Side-chain substitutions in a minibinder against a Streptosporangiaceae peptidase

The target was a peptidase from Streptosporangiaceae, possibly a single domain of it.

Target sequence: MLPLALALALIAPASTPAPAAAAPRTPEPISHTVSQDTPSNDITGYWTPSRMSAARPITRRSERPVQSLRKAGAPTALARTVPALPIKGSGQPRNVGKVFFTQGGQNYVCSASVVNSRGRNMLATAAHCVYDVGGWSKNWIFIPAYSYVKGKHNKPFGTWTVSRAVIEPEWARGFDPDFDYSFITVRPLAGRNIANVVGAQGIKWNQPATVSMRIFGYPAELPWNGSRVVSCLQTTELDTVPEAGIANHRFARCTLNGGSSGGPWVSNYSFPTGIGYLVGIQSMKWWDENGVTTWNSSPYLGDRAYALYRKLAG

Starting binder sequence: MNEFFVDRRIRILRAFGFRNIKVRYEDGAWRFYARYNGKPVVIVVTIYVFRFYLGGKLVKKLEFI

Backbone model:
């Protein structure tokens, strides 16, 4: 005898054929495959120490005359932001790293993290780090656990290059902030896939509005300089910003700045293992009229983001 | 910026109560002139920075980082 569980299962929808022809089509993702004729050594060889030191955050892209506006208050006099805790020798996630790339003939920095996949080779990052008005970024490298110490660019787990990248067409055609996310596969290094070297964050989607999470990235503007990973622990909320074309972003009271985008928003982060679940991807900084309030935001990772992940993960 | 970007933004703005929307591309940015709650507003957009002006005063700024 079936309890009624019943009962429910029998909601009339089953008796009416769904209008399958009317179902809206999810637009096909846009993908890029780096040619096998482009050796990894050519890409990593582009990044001399001088070029790495000169690479700038995207917030320093030439936007003249943006400087004509008064410097809207340095965030230094601001609301409390939980500063990153320096984690000596442990607790730093090995699977978060710095990104260097070229767009429009200029060299930039972003952040990214390794997310679990069957191929053990996937990163999550921001779409604006991989694709802009000039198309796909070039010379894109990821350095897990990167640091700059005593004049040296430290690469404790090597330098990794792109095999494939995927974005949504809403980003590629309209630079829609709700779709500022990308997934990437990287080539093996010394016969090993990246997640087998540095581990990987899990991934969750459709998460509730209020989630405690730790945001990681490589902010490269004052008070930081891009030399080490920084984190911020905050409880999130969801919001819309219609004037910016944002229908669904996750917000946190964090002050990470240019260079930190692409970094993971991690729920249930475990210091002993350096892993948790990616539930957001660092995207934007926000100010409002009530004073210098600095927020970070991520696109909401919903069904579209998971579908994009799945297309690349296989 | 392309027409897909502009058209999508106009659609979103109208859904949230912005009216009389006019768009111009000037000085490297898209400028959306509209009325919201009876007041004139201007939204200045590049692909990197969004600025919202209400009555000539900058009241919101968002930027990719």
């Amino acid at each position: 005898m079936l309890p009624l569980a019943l009962a429910l299962a029998l909601i009339a929808p089953a008796s009416t054929p769904a209008p399958a022809a009317a179902a809206p089509r999810t637009p096909e993702p846009i993908s890029h495959t780096v040619s096998q004729d482009t050796p990894s050594n050519d890409i990593t060889g582009y990044w001399t120490p001088s070029r790495m030191s000169a690479a700038r955050p995207i917030t320093r892209r030439s936007e003249r005359p943006v400087q004509s506006l008064r410097k809207a208050g340095a965030p230094t006099a601001l609301a409390r932001t939980v500063p990153a805790l320096p984690i000596k020798g442990s607790g730093q996630p090995r699977n978060v790293g710095k990104v260097f790339f070229t767009q429009g003939g200029q060299n930039y920095v972003c952040s990214a993290s390794v997310v679990n996949s069957r191929g053990r080779n996937m990163l999550a990052t921001a779409a604006h780090c991989v694709y802009d008005v000039g198309g796909w970024s070039k010379n894109w490298i990821f350095i897990p656990a990167y640091s700059y110490v005593k004049g040296k660019h430290n690469k404790p787990f090597g330098t990794w290059t792109v095999s494939r990248a995927v974005i949504e067409p809403e980003w590629a055609r309209g630079f829609d902030p709700d779709f500022d996310y990308s997934f990437i596969t990287v080539r093996p290094l010394a016969g090993r896939n990246i997640a087998n070297v540095v581990g990987a964050q899990g991934i969750k989607w459709n998460q509730p509005a209020t989630v405690s999470m730790r945001i990681f990235g490589y902010p490269a503007e004052l008070p930081w300089n891009g030399s080490r990973v920084v984190s911020c622990l905050q409880t999130t909320e969801l919001d819309t910003v219609p004037e910016a074309g944002i229908a669904n972003h996750r917000f946190a009271r964090c002050t990470l700045n240019g260079g930190s985008s692409g970094g993971p928003w991690v729920s249930n982060y475990s210091f002993p293992t350096g892993i948790g679940y990616l539930v957001g991807i660092q995207s934007m900084k926000w100010w409002d009229e009530n004073g210098v309030t600095t927020w970070n935001s991520s696109p909401y990772l919903g069904d579209r983001a998971y579908a994009l992940y799945r297309k690349l993960a296989g | 910026m392309n027409e897909f970007f502009v058209d999508r933004r106009i659609r979103i703005l109208r859904a949230f109560g912005f009216r009389n929307i006019k768009v111009r591309y000037e000085d490297g940015a898209w400028r959306f002139y509209a009325r919201y709650n009876g007041k004139p507003v201007v939204i200045v957009v590049t692909i990197y920075v969004f600025r919202f002006y209400l009555g000539g005063k900058l009241v919101k700024k968002l930027e990719f980082i």

Nothing was measured in the laboratory; all structures and outcomes were computed.

(1) The first candidate changed phenylalanine 16 to tryptophan in the binder's helix, and leucine 62 to tyrosine and glutamate 63 to glutamine in its last strand. Under these substitutions, predicted binding was far worse, and the starting design remained the current lead. Trp16 lost the packing of phenylalanine against target Pro242, Tyr62 lost target Val241, and Gln63 kept its backbone hydrogen bond with target Lys285 but gave up the salt bridge. The binder also shifted on the target. The loss could not be assigned to any one substitution.

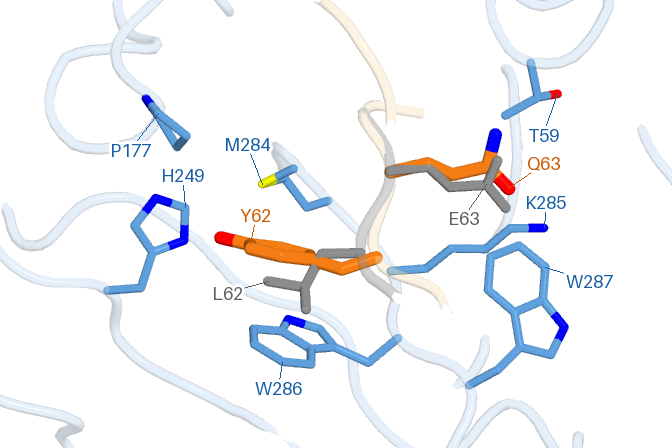
Binder leucine 62 to tyrosine and glutamate 63 to glutamine near target Met284, Lys285 and Trp286, with old side chains gray, new ones orange and target residues blue. Each close-up shows one of several predicted models, with close polar atoms joined by dashes; the text goes by what most predictions agree on, which may be fewer bonds.

(2) With valine 49 to arginine, in the binder's fourth strand, the modelled grip on the target improved, and this candidate became the current lead. Valine had made no steady contact, and the longer arginine only brushed target Thr59, Arg60 and Arg61. Elsewhere, binder Phe18 gained packing on target Pro242. The arginine's own faint contacts did not explain the improvement.

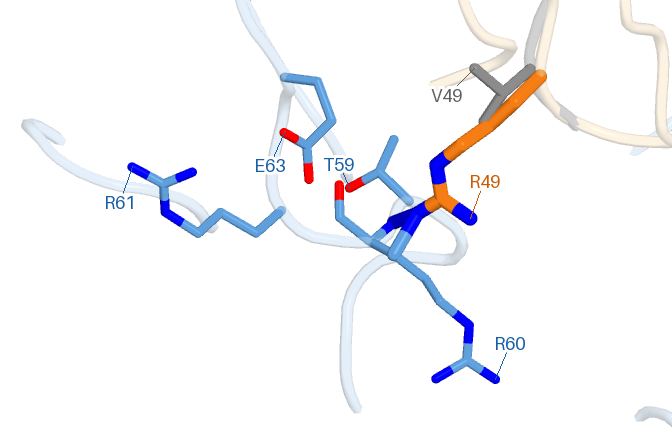
Binder valine 49 to arginine beside target Thr59, Arg60, Arg61 and Glu63.

(3) Computationally, the candidate changing arginine 9 to asparagine, in the helix, bound less favorably than the current lead and was set aside. Arginine had hydrogen-bonded to the backbone of target Ala244, whereas asparagine only grazed Ala244 and Gly245. A short polar side chain with little helical preference probably offered nothing to replace that bond.

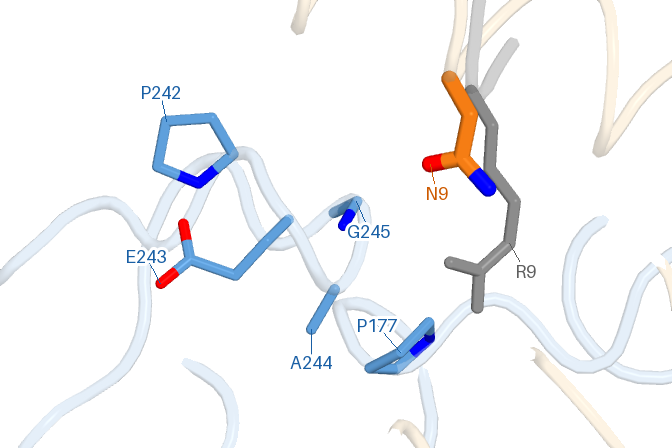
Binder arginine 9 to asparagine beside target Pro242, Ala244 and Gly245.

(4) There was reason to expect that isoleucine 47 to aspartate, in a binder loop, made binding much weaker, so it was not kept. Isoleucine had packed against target Val133 and Phe175. Aspartate lost both and made only marginal contact with target Arg61. The likely cause was that a charged group, costly to strip of water, did not suit this hydrophobic patch.

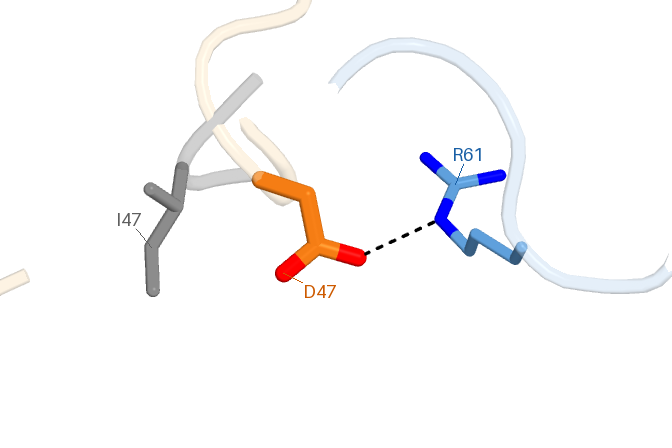
Binder isoleucine 47 to aspartate near target Arg61, with the old binder overlaid on the new pose.

(5) Under arginine 8 to lysine, in the helix, predicted binding was better, and the candidate became the current lead. Lysine preserved the packing on target Asp176 and the salt bridges with Asp176 and Asp178, and added a hydrogen bond to the backbone of target Gly245. Binder Ile12 also gained contact with target Ala247. The compact amino group appeared to bridge two target loops while still satisfying the acidic pair.

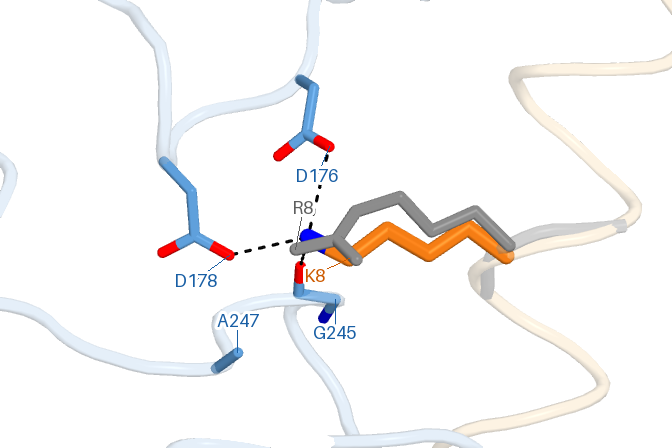
Binder arginine 8 to lysine among target Asp176, Asp178, Gly245 and Ala247.

(6) Changing the neighboring arginine 9 to isoleucine raised the predicted affinity, and this candidate took over as the current lead. The hydrogen bond to target Ala244 and the packing on Gly245 gave way to light contact with Pro242 and Gly245, while binder Phe5 gained packing on target Asp176 and Pro177. Asparagine had lost the same bond with the opposite result, so that bond alone did not govern the position. A nonpolar side chain may have seated the helix better, or Lys8, absent from the asparagine candidate, may have made the bond dispensable.

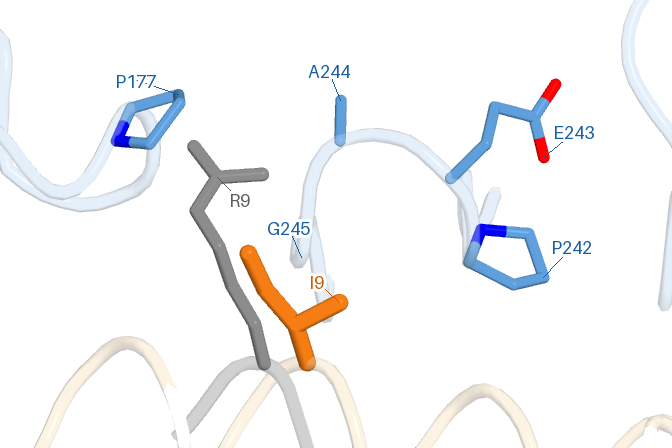
Binder arginine 9 to isoleucine near target Pro177, Pro242 and Gly245.

(7) With phenylalanine 16 to tryptophan as the only substitution, the modelled grip was far worse, and the current lead stood. Phenylalanine had packed against target Lys71, Thr240 and Pro242; tryptophan merely skimmed Val241, Ala244 and Ile246. The binder shifted, and its Lys8 lost the hydrogen bond to target Gly245. The double ring was probably too bulky for this site, and may also have contributed to the loss in the first candidate.

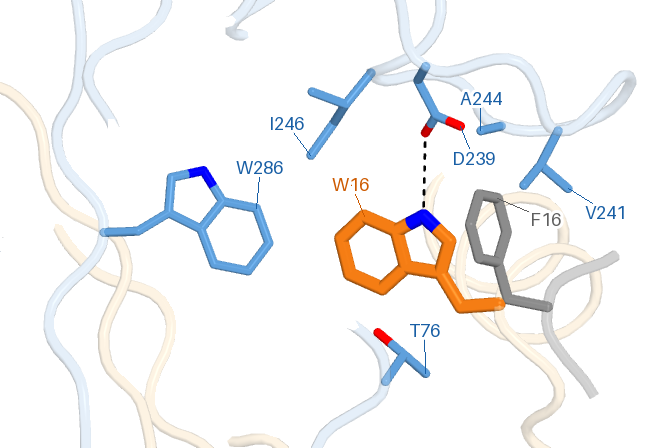
Binder phenylalanine 16 to tryptophan near target Val241, Ala244 and Ile246, with the old binder overlaid on the new pose.

(8) Computationally, the candidate changing phenylalanine 16 to tyrosine bound comparably to the current lead, which was retained. Tyrosine kept the packing on target Thr240 and Pro242 and added a hydrogen bond to Thr240, but no longer packed on Lys71. Binder Phe18 and Tyr36 also lost contact with target Leu69. A single ring seemed to fit here, with the hydroxyl bringing no net benefit.

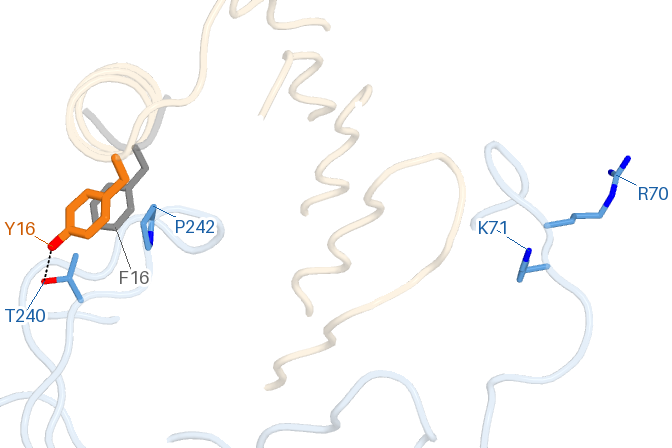
Binder phenylalanine 16 to tyrosine beside target Lys71, Thr240 and Pro242.

(9) This candidate changed asparagine 2 to aspartate near the binder's amino terminus, isoleucine 12 to leucine in the helix, and leucine 62 to isoleucine in the last strand. There was reason to expect stronger binding, and all three were carried into the current lead. Asp2 turned a packing contact with target Arg173 into a salt bridge as well, and also reached Gly174. Leu12 stayed on target Pro242 and Gly245 but left Ala247, and Ile62 stayed on target Met284 and Trp286 but left Val241. The new charge pair was a plausible contributor, although no substitution was tested alone.

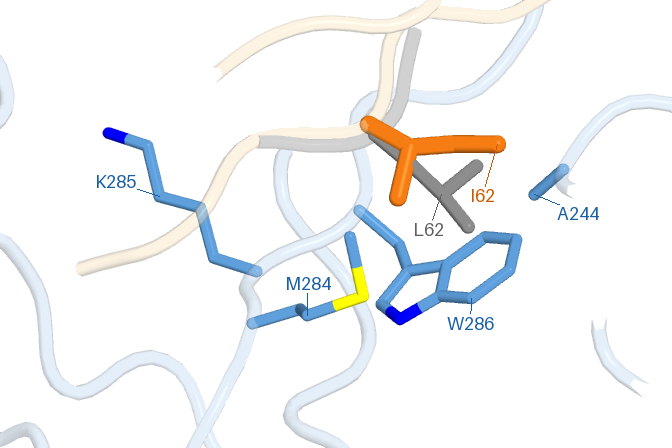
Binder leucine 62 to isoleucine beside target Met284, Lys285 and Trp286, with the old binder overlaid on the new pose.

(10) Under tyrosine 48 to tryptophan, in a binder loop, predicted binding was essentially unaffected, and tyrosine was kept. Tyrosine had packed on target Ile58, Arg61 and Asp132 and hydrogen-bonded to the latter two. Tryptophan lost those bonds and the Ile58 contact but extended its packing to target His128 and Trp171. The added aromatic contact apparently offset the lost polar interactions.

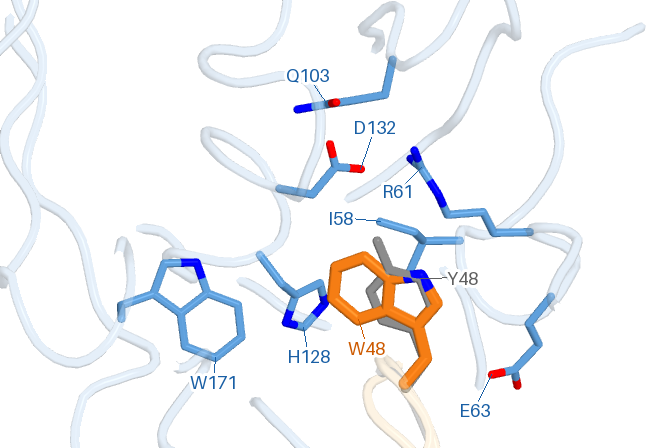
Binder tyrosine 48 to tryptophan among target Ile58, Arg61, His128, Asp132 and Trp171.

(11) Changing valine 59 to lysine, in the last strand, left the predicted affinity about the same, and the current lead was unchanged. Both residues packed on target Glu289 and shared a backbone hydrogen bond with it, and lysine added a salt bridge. However, binder Glu63 lost its salt bridge with target Lys285 and lay near the like-charged target Glu221. These changes may have cancelled out.

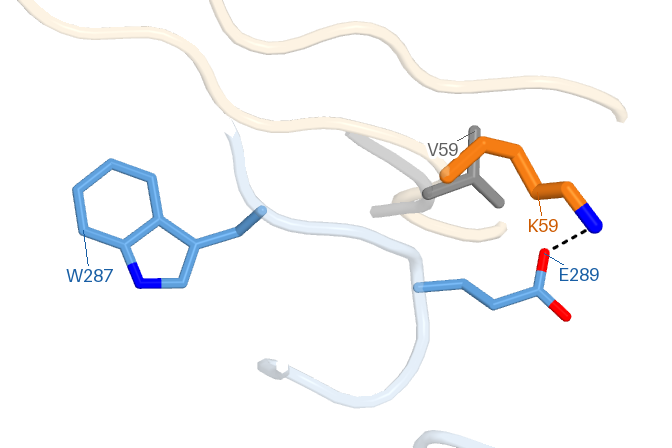
Binder valine 59 to lysine beside target Trp287 and Glu289.

(12) With phenylalanine 64 to arginine, at the end of the last strand, the modelled grip was worse, and the candidate was dropped. Phenylalanine had sat among target His128, Trp171, Pro177, Asp180 and Met284. Arginine gained a hydrogen bond to the backbone of target Phe175 but lost the packing on Pro177 and Asp180. A flexible, charged side chain probably filled this largely nonpolar pocket less well than a ring.

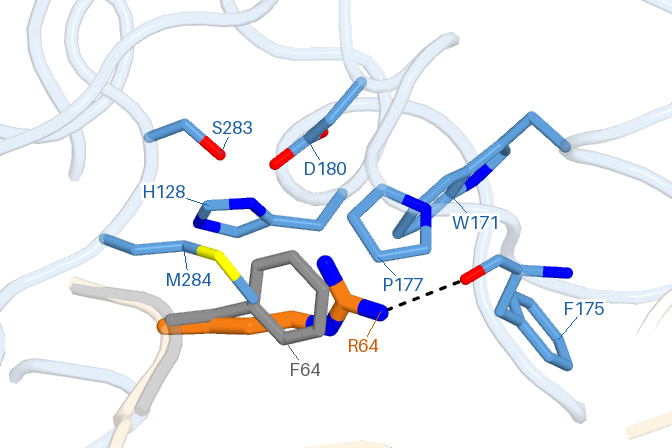
Binder phenylalanine 64 to arginine among target His128, Trp171, Phe175, Pro177, Asp180 and Met284.

(13) This candidate combined phenylalanine 5 to glutamine and alanine 15 to glutamate, both in the helix, with phenylalanine 64 to arginine. Computationally, it bound far less favorably than the current lead and was discarded. Phe5 had packed on target Asp176, Pro177 and Gly245, whereas glutamine made only glancing contacts. Position 15 had no steady contact in either form. Arg64 formed a salt bridge with target Asp132 but lost Pro177, Asp180 and Met284, and binder Phe50 also lost Pro177 and Met284. The larger drop than with Arg64 alone suggested an added cost from the helix substitutions, plausibly from losing the Phe5 ring.

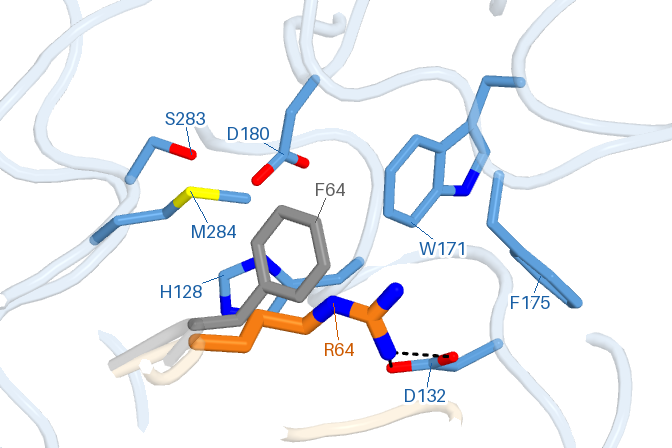
Binder phenylalanine 64 to arginine near target His128, Asp132, Trp171 and Met284.

(14) When phenylalanine 16 to tyrosine was tried on the updated lead, there was reason to expect neither stronger nor weaker binding, and phenylalanine was kept. Both rings packed on target Thr240 and Pro242, this time without a hydrogen bond from tyrosine. The hydroxyl again appeared tolerated but unneeded.

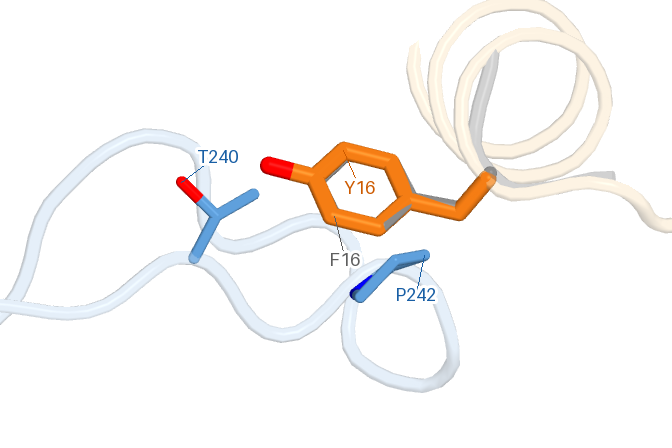
Binder phenylalanine 16 to tyrosine beside target Thr240 and Pro242.

The best design overall was candidate 9, which carried Asp2, Lys8, Ile9, Leu12, Arg49 and Ile62. Its predicted binding was far better than that of the starting design, and its interface was modelled with confidence. In this complex, binder Arg49 formed a salt bridge with target Glu63 and a hydrogen bond to the backbone of target Thr59.

Final binder sequence: MDEFFVDKIIRLLRAFGFRNIKVRYEDGAWRFYARYNGKPVVIVVTIYRFRFYLGGKLVKKIEFI

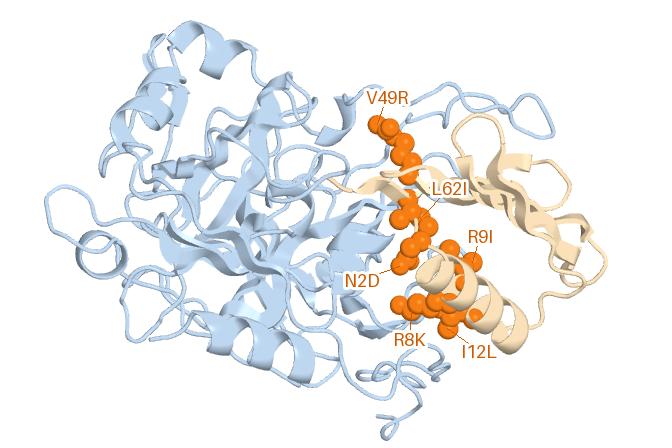
The whole final complex, with the target pale blue, the binder pale orange and side chains that differ from the start as orange spheres.

The predictions favored a binder whose last strand paired with the target backbone at Lys285, Trp287 and Glu289, with binder Ile65 bonded to target Gly259, Ser261 and Ser283. Around that anchor, they favored phenylalanine at binder position 64 in the pocket of target His128, Trp171 and Met284, a hydrophobic residue at 47 against target Val133, and a single aromatic ring at 16 against target Pro242. Either tyrosine or tryptophan served at 48. Lysine was preferred at 8, facing target Asp176 and Asp178, as were isoleucine at 9 and arginine at 49. Support for aspartate at 2, phenylalanine at 5 and aliphatic residues at 12 and 62 came only from combined substitutions. The predictions disfavored tryptophan at 16, asparagine at 9, aspartate at 47 and arginine at 64, and an added hydrogen bond or salt bridge did not reliably help when other contacts were lost.